Q: The target is an HTH cro/C1-type domain-containing protein, with this sequence: MKTKVKELRTEVKMTQQQLADLVYVSSRTIISIEKGQYSPSLMLAYRMAQVFGVTVEDLCCLKENKELEDRQYEDL

The starting binder is a nanobody: EVQLVESGGGLVQPGRSLTLSCAASGFDVELFFVGWYRQAPGKQRELVAAILRVGIVYADSVKGRFTISRDNAKNSIYLQMNSLRPEDTALYYCAAKKPYSTKMYWGQGTQVTVSS

Here is the predicted structure of the unmutated complex.
Amino acid sequence: MKTKVKELRTEVKMTQQQLADLVYVSSRTIISIEKGQYSPSLMLAYRMAQVFGVTVEDLCCLKENKELEDRQYEDL
Amino acid sequence: EVQLVESGGGLVQPGRSLTLSCAASGFDVELFFVGWYRQAPGKQRELVAAILRVGIVYADSVKGRFTISRDNAKNSIYLQMNSLRPEDTALYYCAAKKPYSTKMYWGQGTQVTVSS
Repeated sequence: MKTKVKELRTEVKMTQQQLADLVYVSSRTIISIEKGQYSPSLMLAYRMAQVFGVTVEDLCCLKENKELEDRQYEDL
Repeated sequence: EVQLVESGGGLVQPGRSLTLSCAASGFDVELFFVGWYRQAPGKQRELVAAILRVGIVYADSVKGRFTISRDNAKNSIYLQMNSLRPEDTALYYCAAKKPYSTKMYWGQGTQVTVSS
């Protein structure tokens, strides 16, 4: 899943460990989300969105991710 | 127009305290990410402390010694610096950013020099 977590974090020069501490997860979890290896749980996505003052929809790029997924179904 | 004006820098002895102030105009400090950054000669600018929408972040090197605060009524941001060390010597910048923007706004900087 594509997210804006890395972009928003690096714009303020926050480390992955600093974000992890704010949202009560390990830095490994933040790293995995930024690499696109794991989708955050709904509550984790909400906590990160609150830190950055954005919506979950924008943080997790939900419109873009849905459009890409929908195209897969249309091609079938 | 977003403007940030730092003050309160100076020369102090190690172990002493100093308070930096940042007067903001053109935006409400309550609605922005606000913070203090510093740059020592020959080094990259680094985060010292920031107030996000939820949560406050400190660099590991300043935890327990520095405190960031915000006064929404005065539209101002402060950095209380206690137990100052020579390593804290740098040009200190006030900064602000809207949540959905990539634009960082910077003050001119105020010099802090910690020397025995």

What is the site like?

A: It spans the target's helical residues Leu8, Glu11, Val12, Gln18, Leu22, Gln50, Val51 and Phe52, and loop residues Lys13, Met14, Gly53 and Val54. Numbering is sequential along each chain. All structures and binding outcomes here are computer predictions, not measurements.

Q: If the nanobody takes p.Val34Met and p.Lys97Leu, does binding suffer?

A: No, predicted binding improves greatly, making this the running best. The start has no reliable placement, whereas now Leu97 in CDR3 rests on target Val12. Met34 makes no lasting contact. Replacing a charge beside a nonpolar patch plausibly helps, though neither swap is isolated.

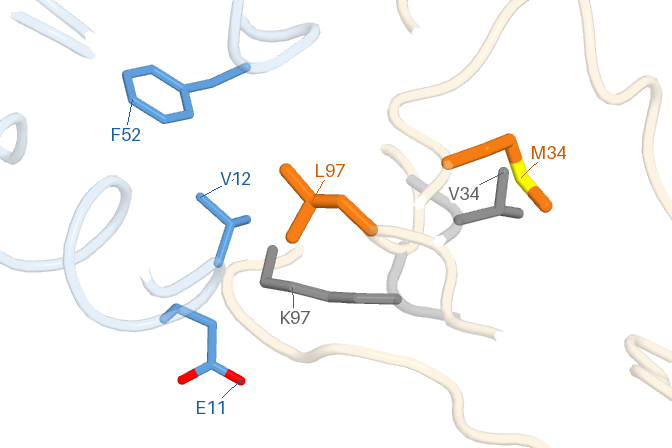
Swaps p.Lys97Leu and p.Val34Met, old side chains gray and new orange, with target Glu11, Val12 and Phe52 in blue. These views use one predicted model apiece and draw its polar contacts as dashes; some don't hold up in repeat predictions, and the text doesn't count them.

Q: Is p.Met104Leu likely to strengthen binding?

A: Yes, the prediction improves, and the swap is kept. Both residues touch target Glu11 and Val12 and hydrogen-bond to Glu11 through their backbone, so the contacts leave the gain unexplained.

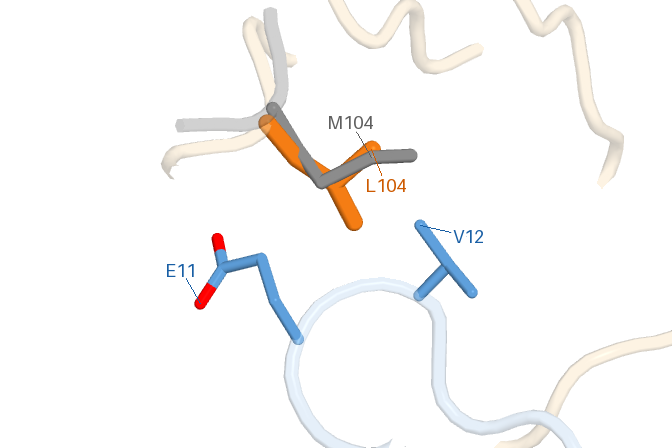
Swap p.Met104Leu with target Glu11 and Val12.

Q: Tell me whether the p.Tyr100Gly, p.Leu104Met mutant gains or loses affinity.

A: It loses predicted affinity. Backbone hydrogen bonds to target Gly53 and Glu11 disappear, and both new residues only graze the surface. Binder Leu97 leaves target Val12 and Phe52, while binder Leu52 trades target Leu22 for Met14, suggesting a shifted pose.

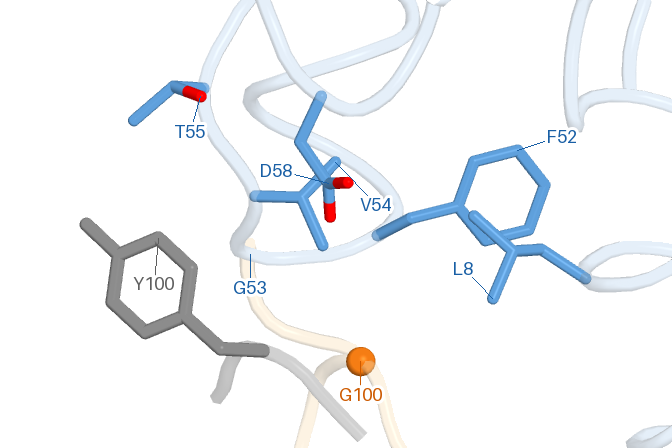
Swap p.Tyr100Gly with target Gly53, Val54 and Thr55.

Q: Would binding suffer with p.Leu97Met and p.Thr102Ile?

A: Yes, it is predicted to. Met97 still meets target Val12 and Phe52, but Ile102 keeps only target Leu8, where threonine also reaches Glu7. Binder Leu104 loses its backbone bond to target Glu11. Either swap could be responsible.

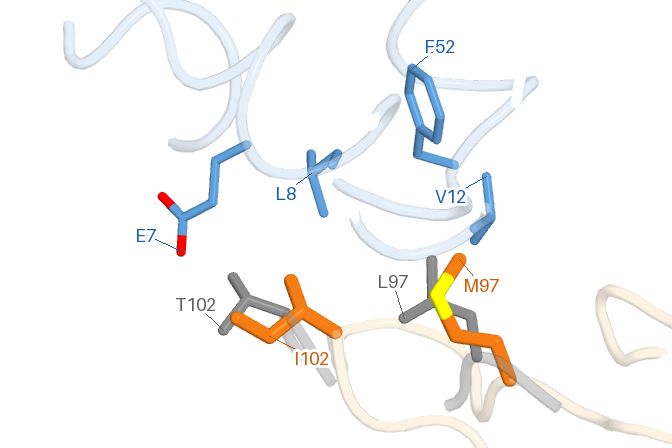
Swaps p.Leu97Met and p.Thr102Ile with target Glu7, Leu8, Val12 and Phe52.

Q: Are p.Phe33Trp, p.Leu52Tyr, p.Tyr100Arg and p.Leu104Gly together likely to strengthen binding?

A: No, modelled binding is far weaker, with no dependable pose. In the running best, these positions contact target Val12, Leu22, Gly53 and Glu11, respectively. Larger rings at 33 and 52 may crowd the interface, and glycine removes a packing side chain.

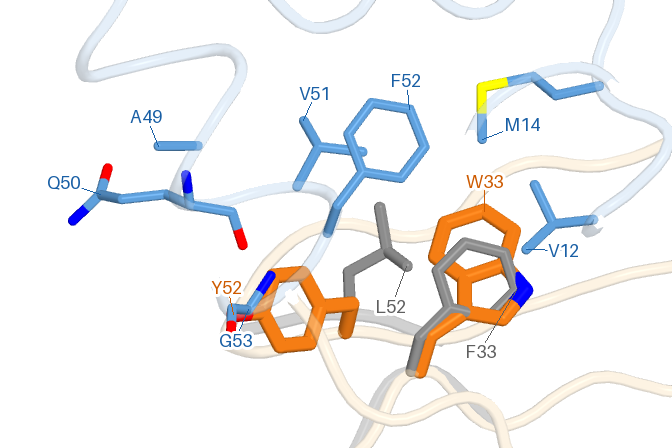
Swaps p.Phe33Trp and p.Leu52Tyr, laid onto the earlier pose, with target Val12, Met14, Val51 and Phe52.

Q: Does the p.Leu52Tyr, p.Leu104Met mutant gain or lose affinity?

A: Computed affinity drops sharply, and placement is again uncertain. Met104 is compatible with a defined pose earlier, so suspicion falls on Tyr52, perhaps too bulky where leucine meets target Leu22.

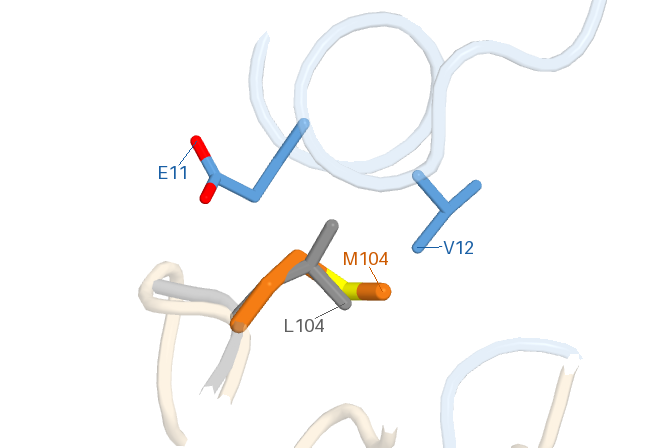
Swap p.Leu104Met with target Glu11 and Val12.

Q: If p.Thr102Val and p.Lys103Ile are made, does binding suffer?

A: Yes, heavily, in the prediction. Val102 keeps target Leu8 but loses Glu7, and Ile103 lacks lysine's glancing contact with target Glu11. Removing a hydroxyl and a positive charge may suit these acidic neighbours poorly.

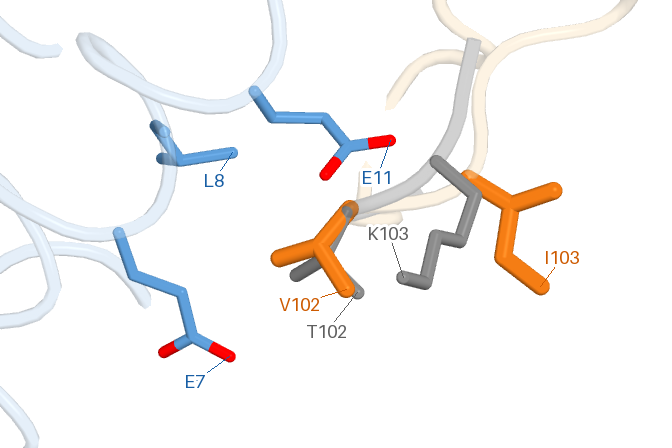
Swaps p.Thr102Val and p.Lys103Ile with target Glu7, Leu8 and Glu11.

Q: Is combining p.Asp28Thr, p.Pro99Arg, p.Tyr100Gly and p.Ser101Lys likely to strengthen binding?

A: Yes, a gain is predicted, and all four join the running best. Gly100 keeps the backbone bond to target Gly53 without tyrosine's packing against Val54 and Thr55. Position 28 stays off the target, 99 and 101 still only brush it, and binder Leu97 loses target Val12. These contacts don't explain the gain; added positive charge or altered loop flexibility might.

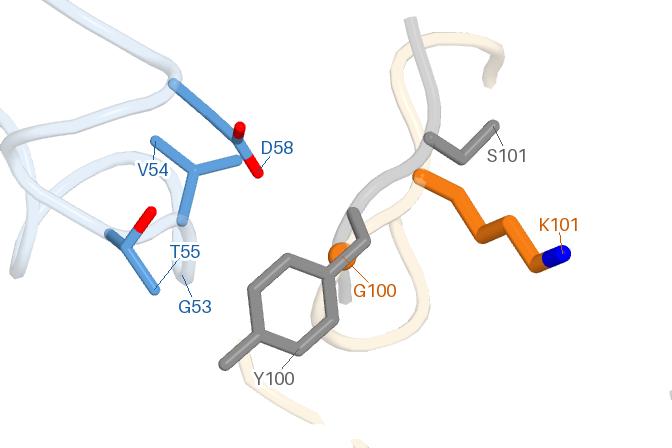
Swaps p.Tyr100Gly and p.Ser101Lys with target Gly53, Val54, Thr55 and Asp58.

Q: Tell me whether p.Phe32Ala with p.Leu104Met gains or loses affinity.

A: It gains predicted affinity, and both swaps carry forward. Position 32 has no stable contact either way, and 104 keeps its partners. Elsewhere, binder Leu47, Leu97 and Trp106 pick up target Met14, Val12 and Lys13, respectively, suggesting closer seating. Since leucine wins earlier at 104, either Ala32 supplies the gain or context changes that preference.

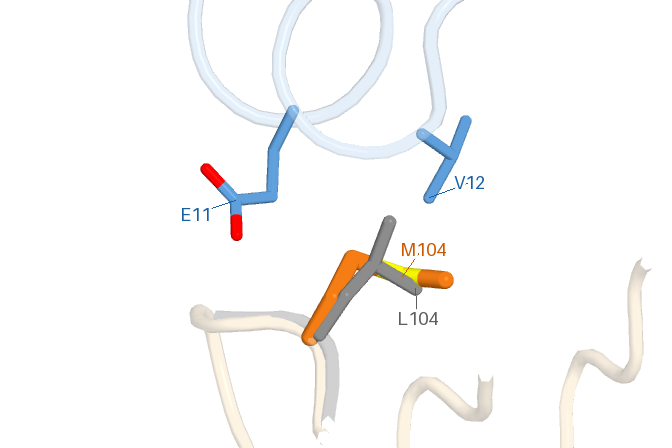
Swap p.Leu104Met with target Glu11 and Val12.

Q: Would p.Ile56Met hurt binding?

A: No, it is expected to hold steady, and Ile56 stays. Either side chain merely skims target Leu22, so little seems to depend on it.

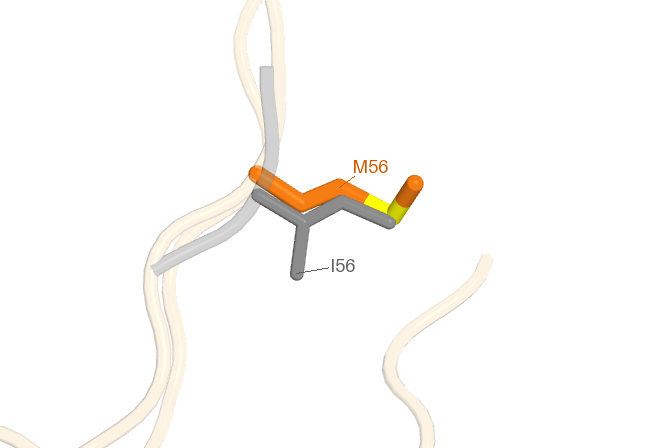
Swap p.Ile56Met, with no target residue near enough to draw.

Q: Are p.Val57Leu and p.Met104Ala likely to strengthen binding?

A: No, they weaken modelled binding. Leu57 adds target Met14 to Gln18 and Leu22, but binder Leu47 loses Met14. Ala104 keeps the backbone bond to target Glu11 yet no longer reaches Val12, so lost nonpolar packing may contribute.

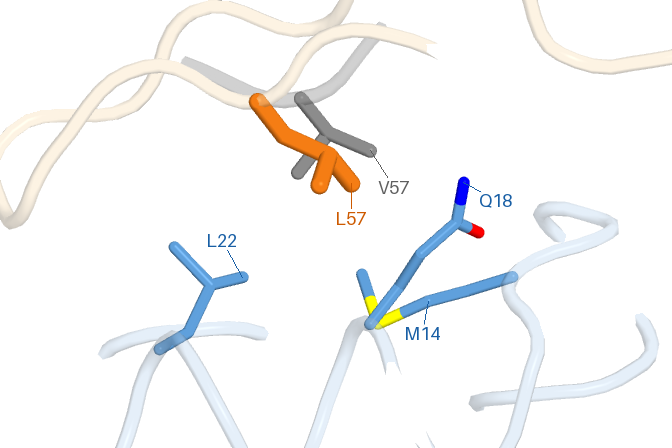
Swap p.Val57Leu with target Met14, Gln18 and Leu22.

Q: Does the p.Tyr58Leu, p.Gly100Gln mutant gain or lose affinity?

A: Neither; computed affinity is about unchanged, and the running best stands. Position 58 goes from a backbone hydrogen bond with target Gln18 to a faint touch. Gln100 retains the bond to target Gly53, which uses only main-chain atoms.

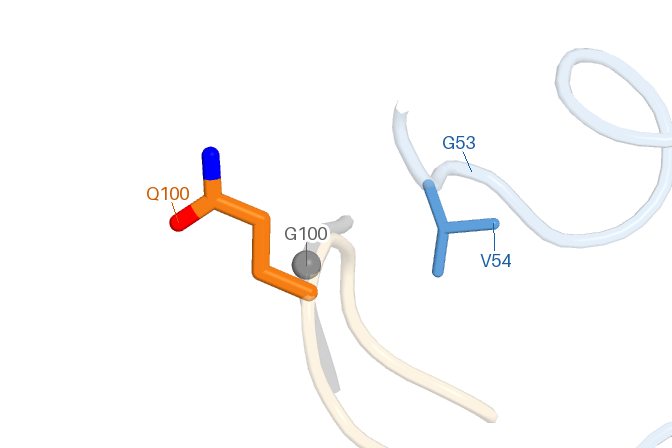
Swap p.Gly100Gln with target Gly53 and Val54.

Q: With p.Leu31Ile and p.Lys103Arg, would binding suffer?

A: No, the prediction stays roughly level, and neither is kept. Position 31 has no steady partner. Lys103 by now forms a salt bridge with target Glu11, which arginine scarcely touches; retaining the positive charge may soften that loss.

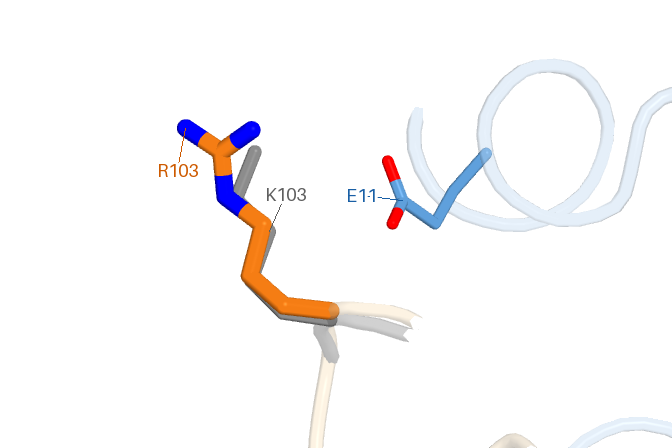
Swap p.Lys103Arg with target Glu11.

Q: Is p.Thr102Arg likely to strengthen binding?

A: No, it is predicted to be about neutral, so Thr102 remains. Arginine keeps target Leu8 and adds a salt bridge to Asp58, but also lies against the target's positive Lys4. Attraction and repulsion may cancel.

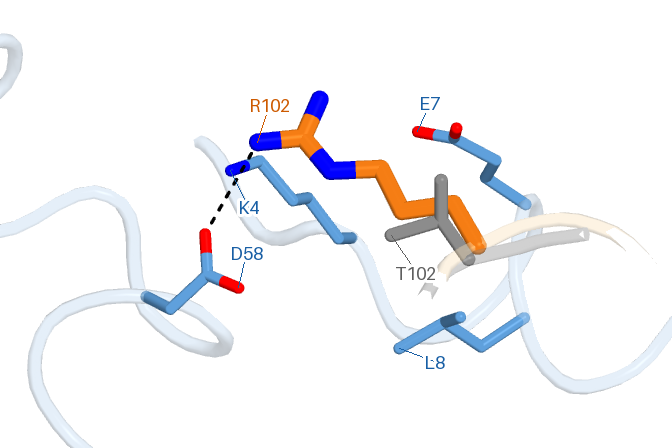
Swap p.Thr102Arg with target Lys4, Glu7, Leu8 and Asp58.

Q: Tell me whether affinity rises or falls with p.Phe33Met, p.Leu52Phe, p.Gly55Leu and p.Tyr58Val.

A: Predicted affinity falls steeply, leaving no trustworthy pose. In the running best, Phe33 covers target Val12 and Met14, Leu52 meets target Leu22 and Val51, Gly55 grazes target Leu22, and Tyr58's backbone bonds to target Gln18. Extra bulk in CDR2 could spoil that fit, though no swap can be singled out.

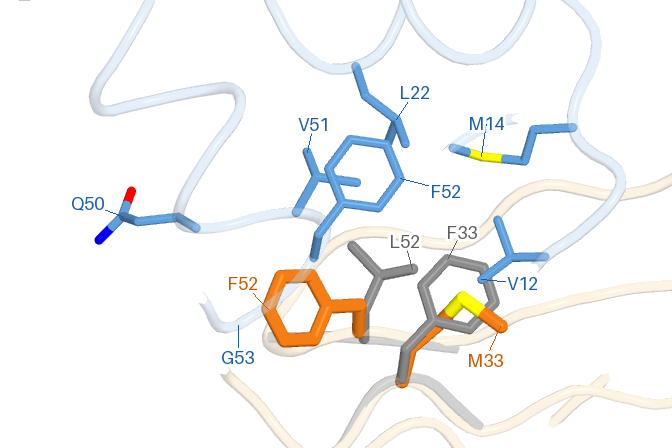
Swaps p.Phe33Met and p.Leu52Phe, laid onto the earlier pose, with target Val12, Met14, Leu22 and Val51.

Q: If p.Leu97Met is made alone, does binding suffer?

A: Yes, modelled binding suffers greatly. Methionine keeps target Val12 but exchanges Phe52 for Leu8. Binder Leu47 and Leu52 lose target Met14 and Val51, respectively, and binder Lys103 loses its salt bridge. Leucine's branched shape apparently helps seat the wider interface.

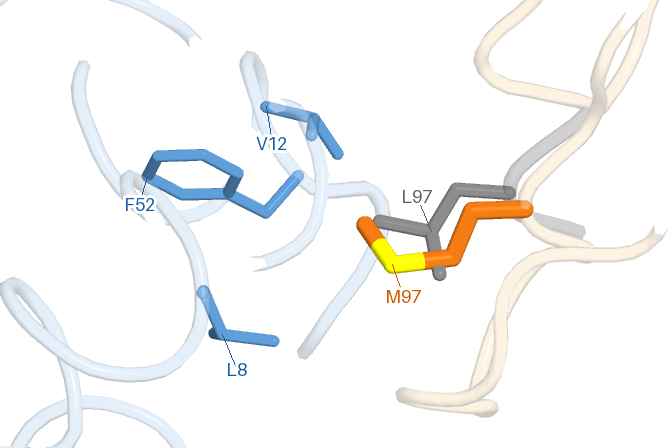
Swap p.Leu97Met with target Leu8, Val12 and Phe52.

Q: Are p.Val57Lys and p.Lys103Ser likely to strengthen binding?

A: No, predicted binding is far weaker, with no settled placement. Lysine puts a charge where valine lies against target Gln18 and Leu22, while serine cannot form the salt bridge to target Glu11. Both could matter.

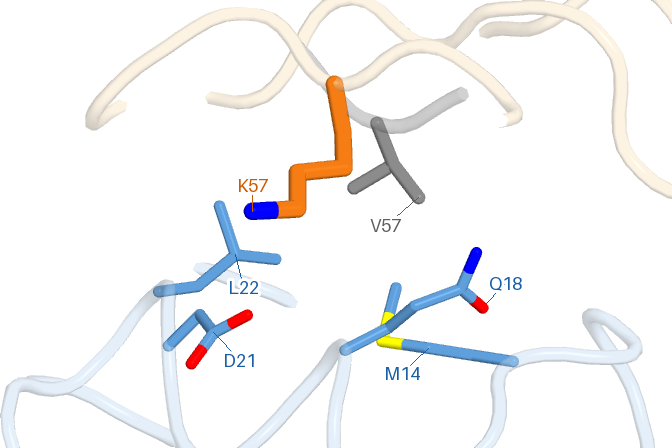
Swap p.Val57Lys with target Met14, Gln18, Asp21 and Leu22.

Q: Which design is best overall?

A: The one carrying p.Asp28Thr, p.Phe32Ala, p.Val34Met, p.Lys97Leu, p.Pro99Arg, p.Tyr100Gly and p.Ser101Lys, with 104 back at methionine. It has a confidently modelled interface and far better predicted binding than the start.

Its sequence is: EVQLVESGGGLVQPGRSLTLSCAASGFTVELAFMGWYRQAPGKQRELVAAILRVGIVYADSVKGRFTISRDNAKNSIYLQMNSLRPEDTALYYCAALKRGKTKMYWGQGTQVTVSS

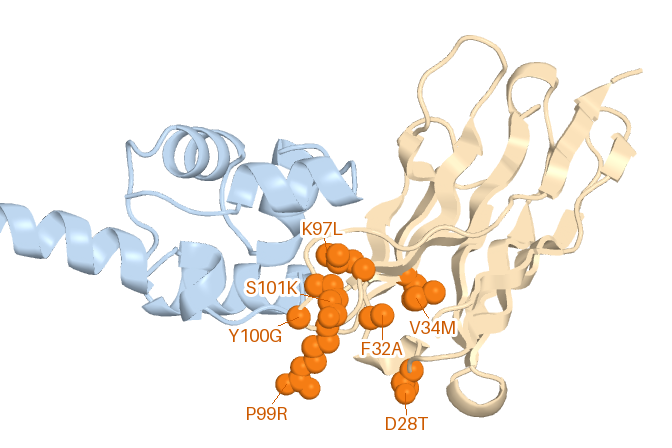
The final complex, target pale blue and binder pale orange, with side chains that differ from the start as orange spheres.

Q: What does this target want from a binder?

A: The predictions favor closely fitted nonpolar side chains: Leu97 against target Val12 and Phe52, Phe33 over target Val12 and Met14, and Leu52, Val54 and Val57 along the target's Leu22 and Val51 region. Framework Tyr37, Leu47 and Trp106 surround target Lys13, although no swap probes them.

They also favor backbone hydrogen bonds from binder 100 to target Gly53 and from 104 to target Glu11, with methionine or leucine at 104 and a positive charge at 103. Position 102 accepts threonine or arginine, and 56 and 100 tolerate some change.

The clearest thing to avoid is methionine at 97. Aromatics at 52, lysine at 57, nonpolar residues at 102, neutral ones at 103 and tiny ones at 104 also look unfavorable, but that evidence comes only from combined swaps.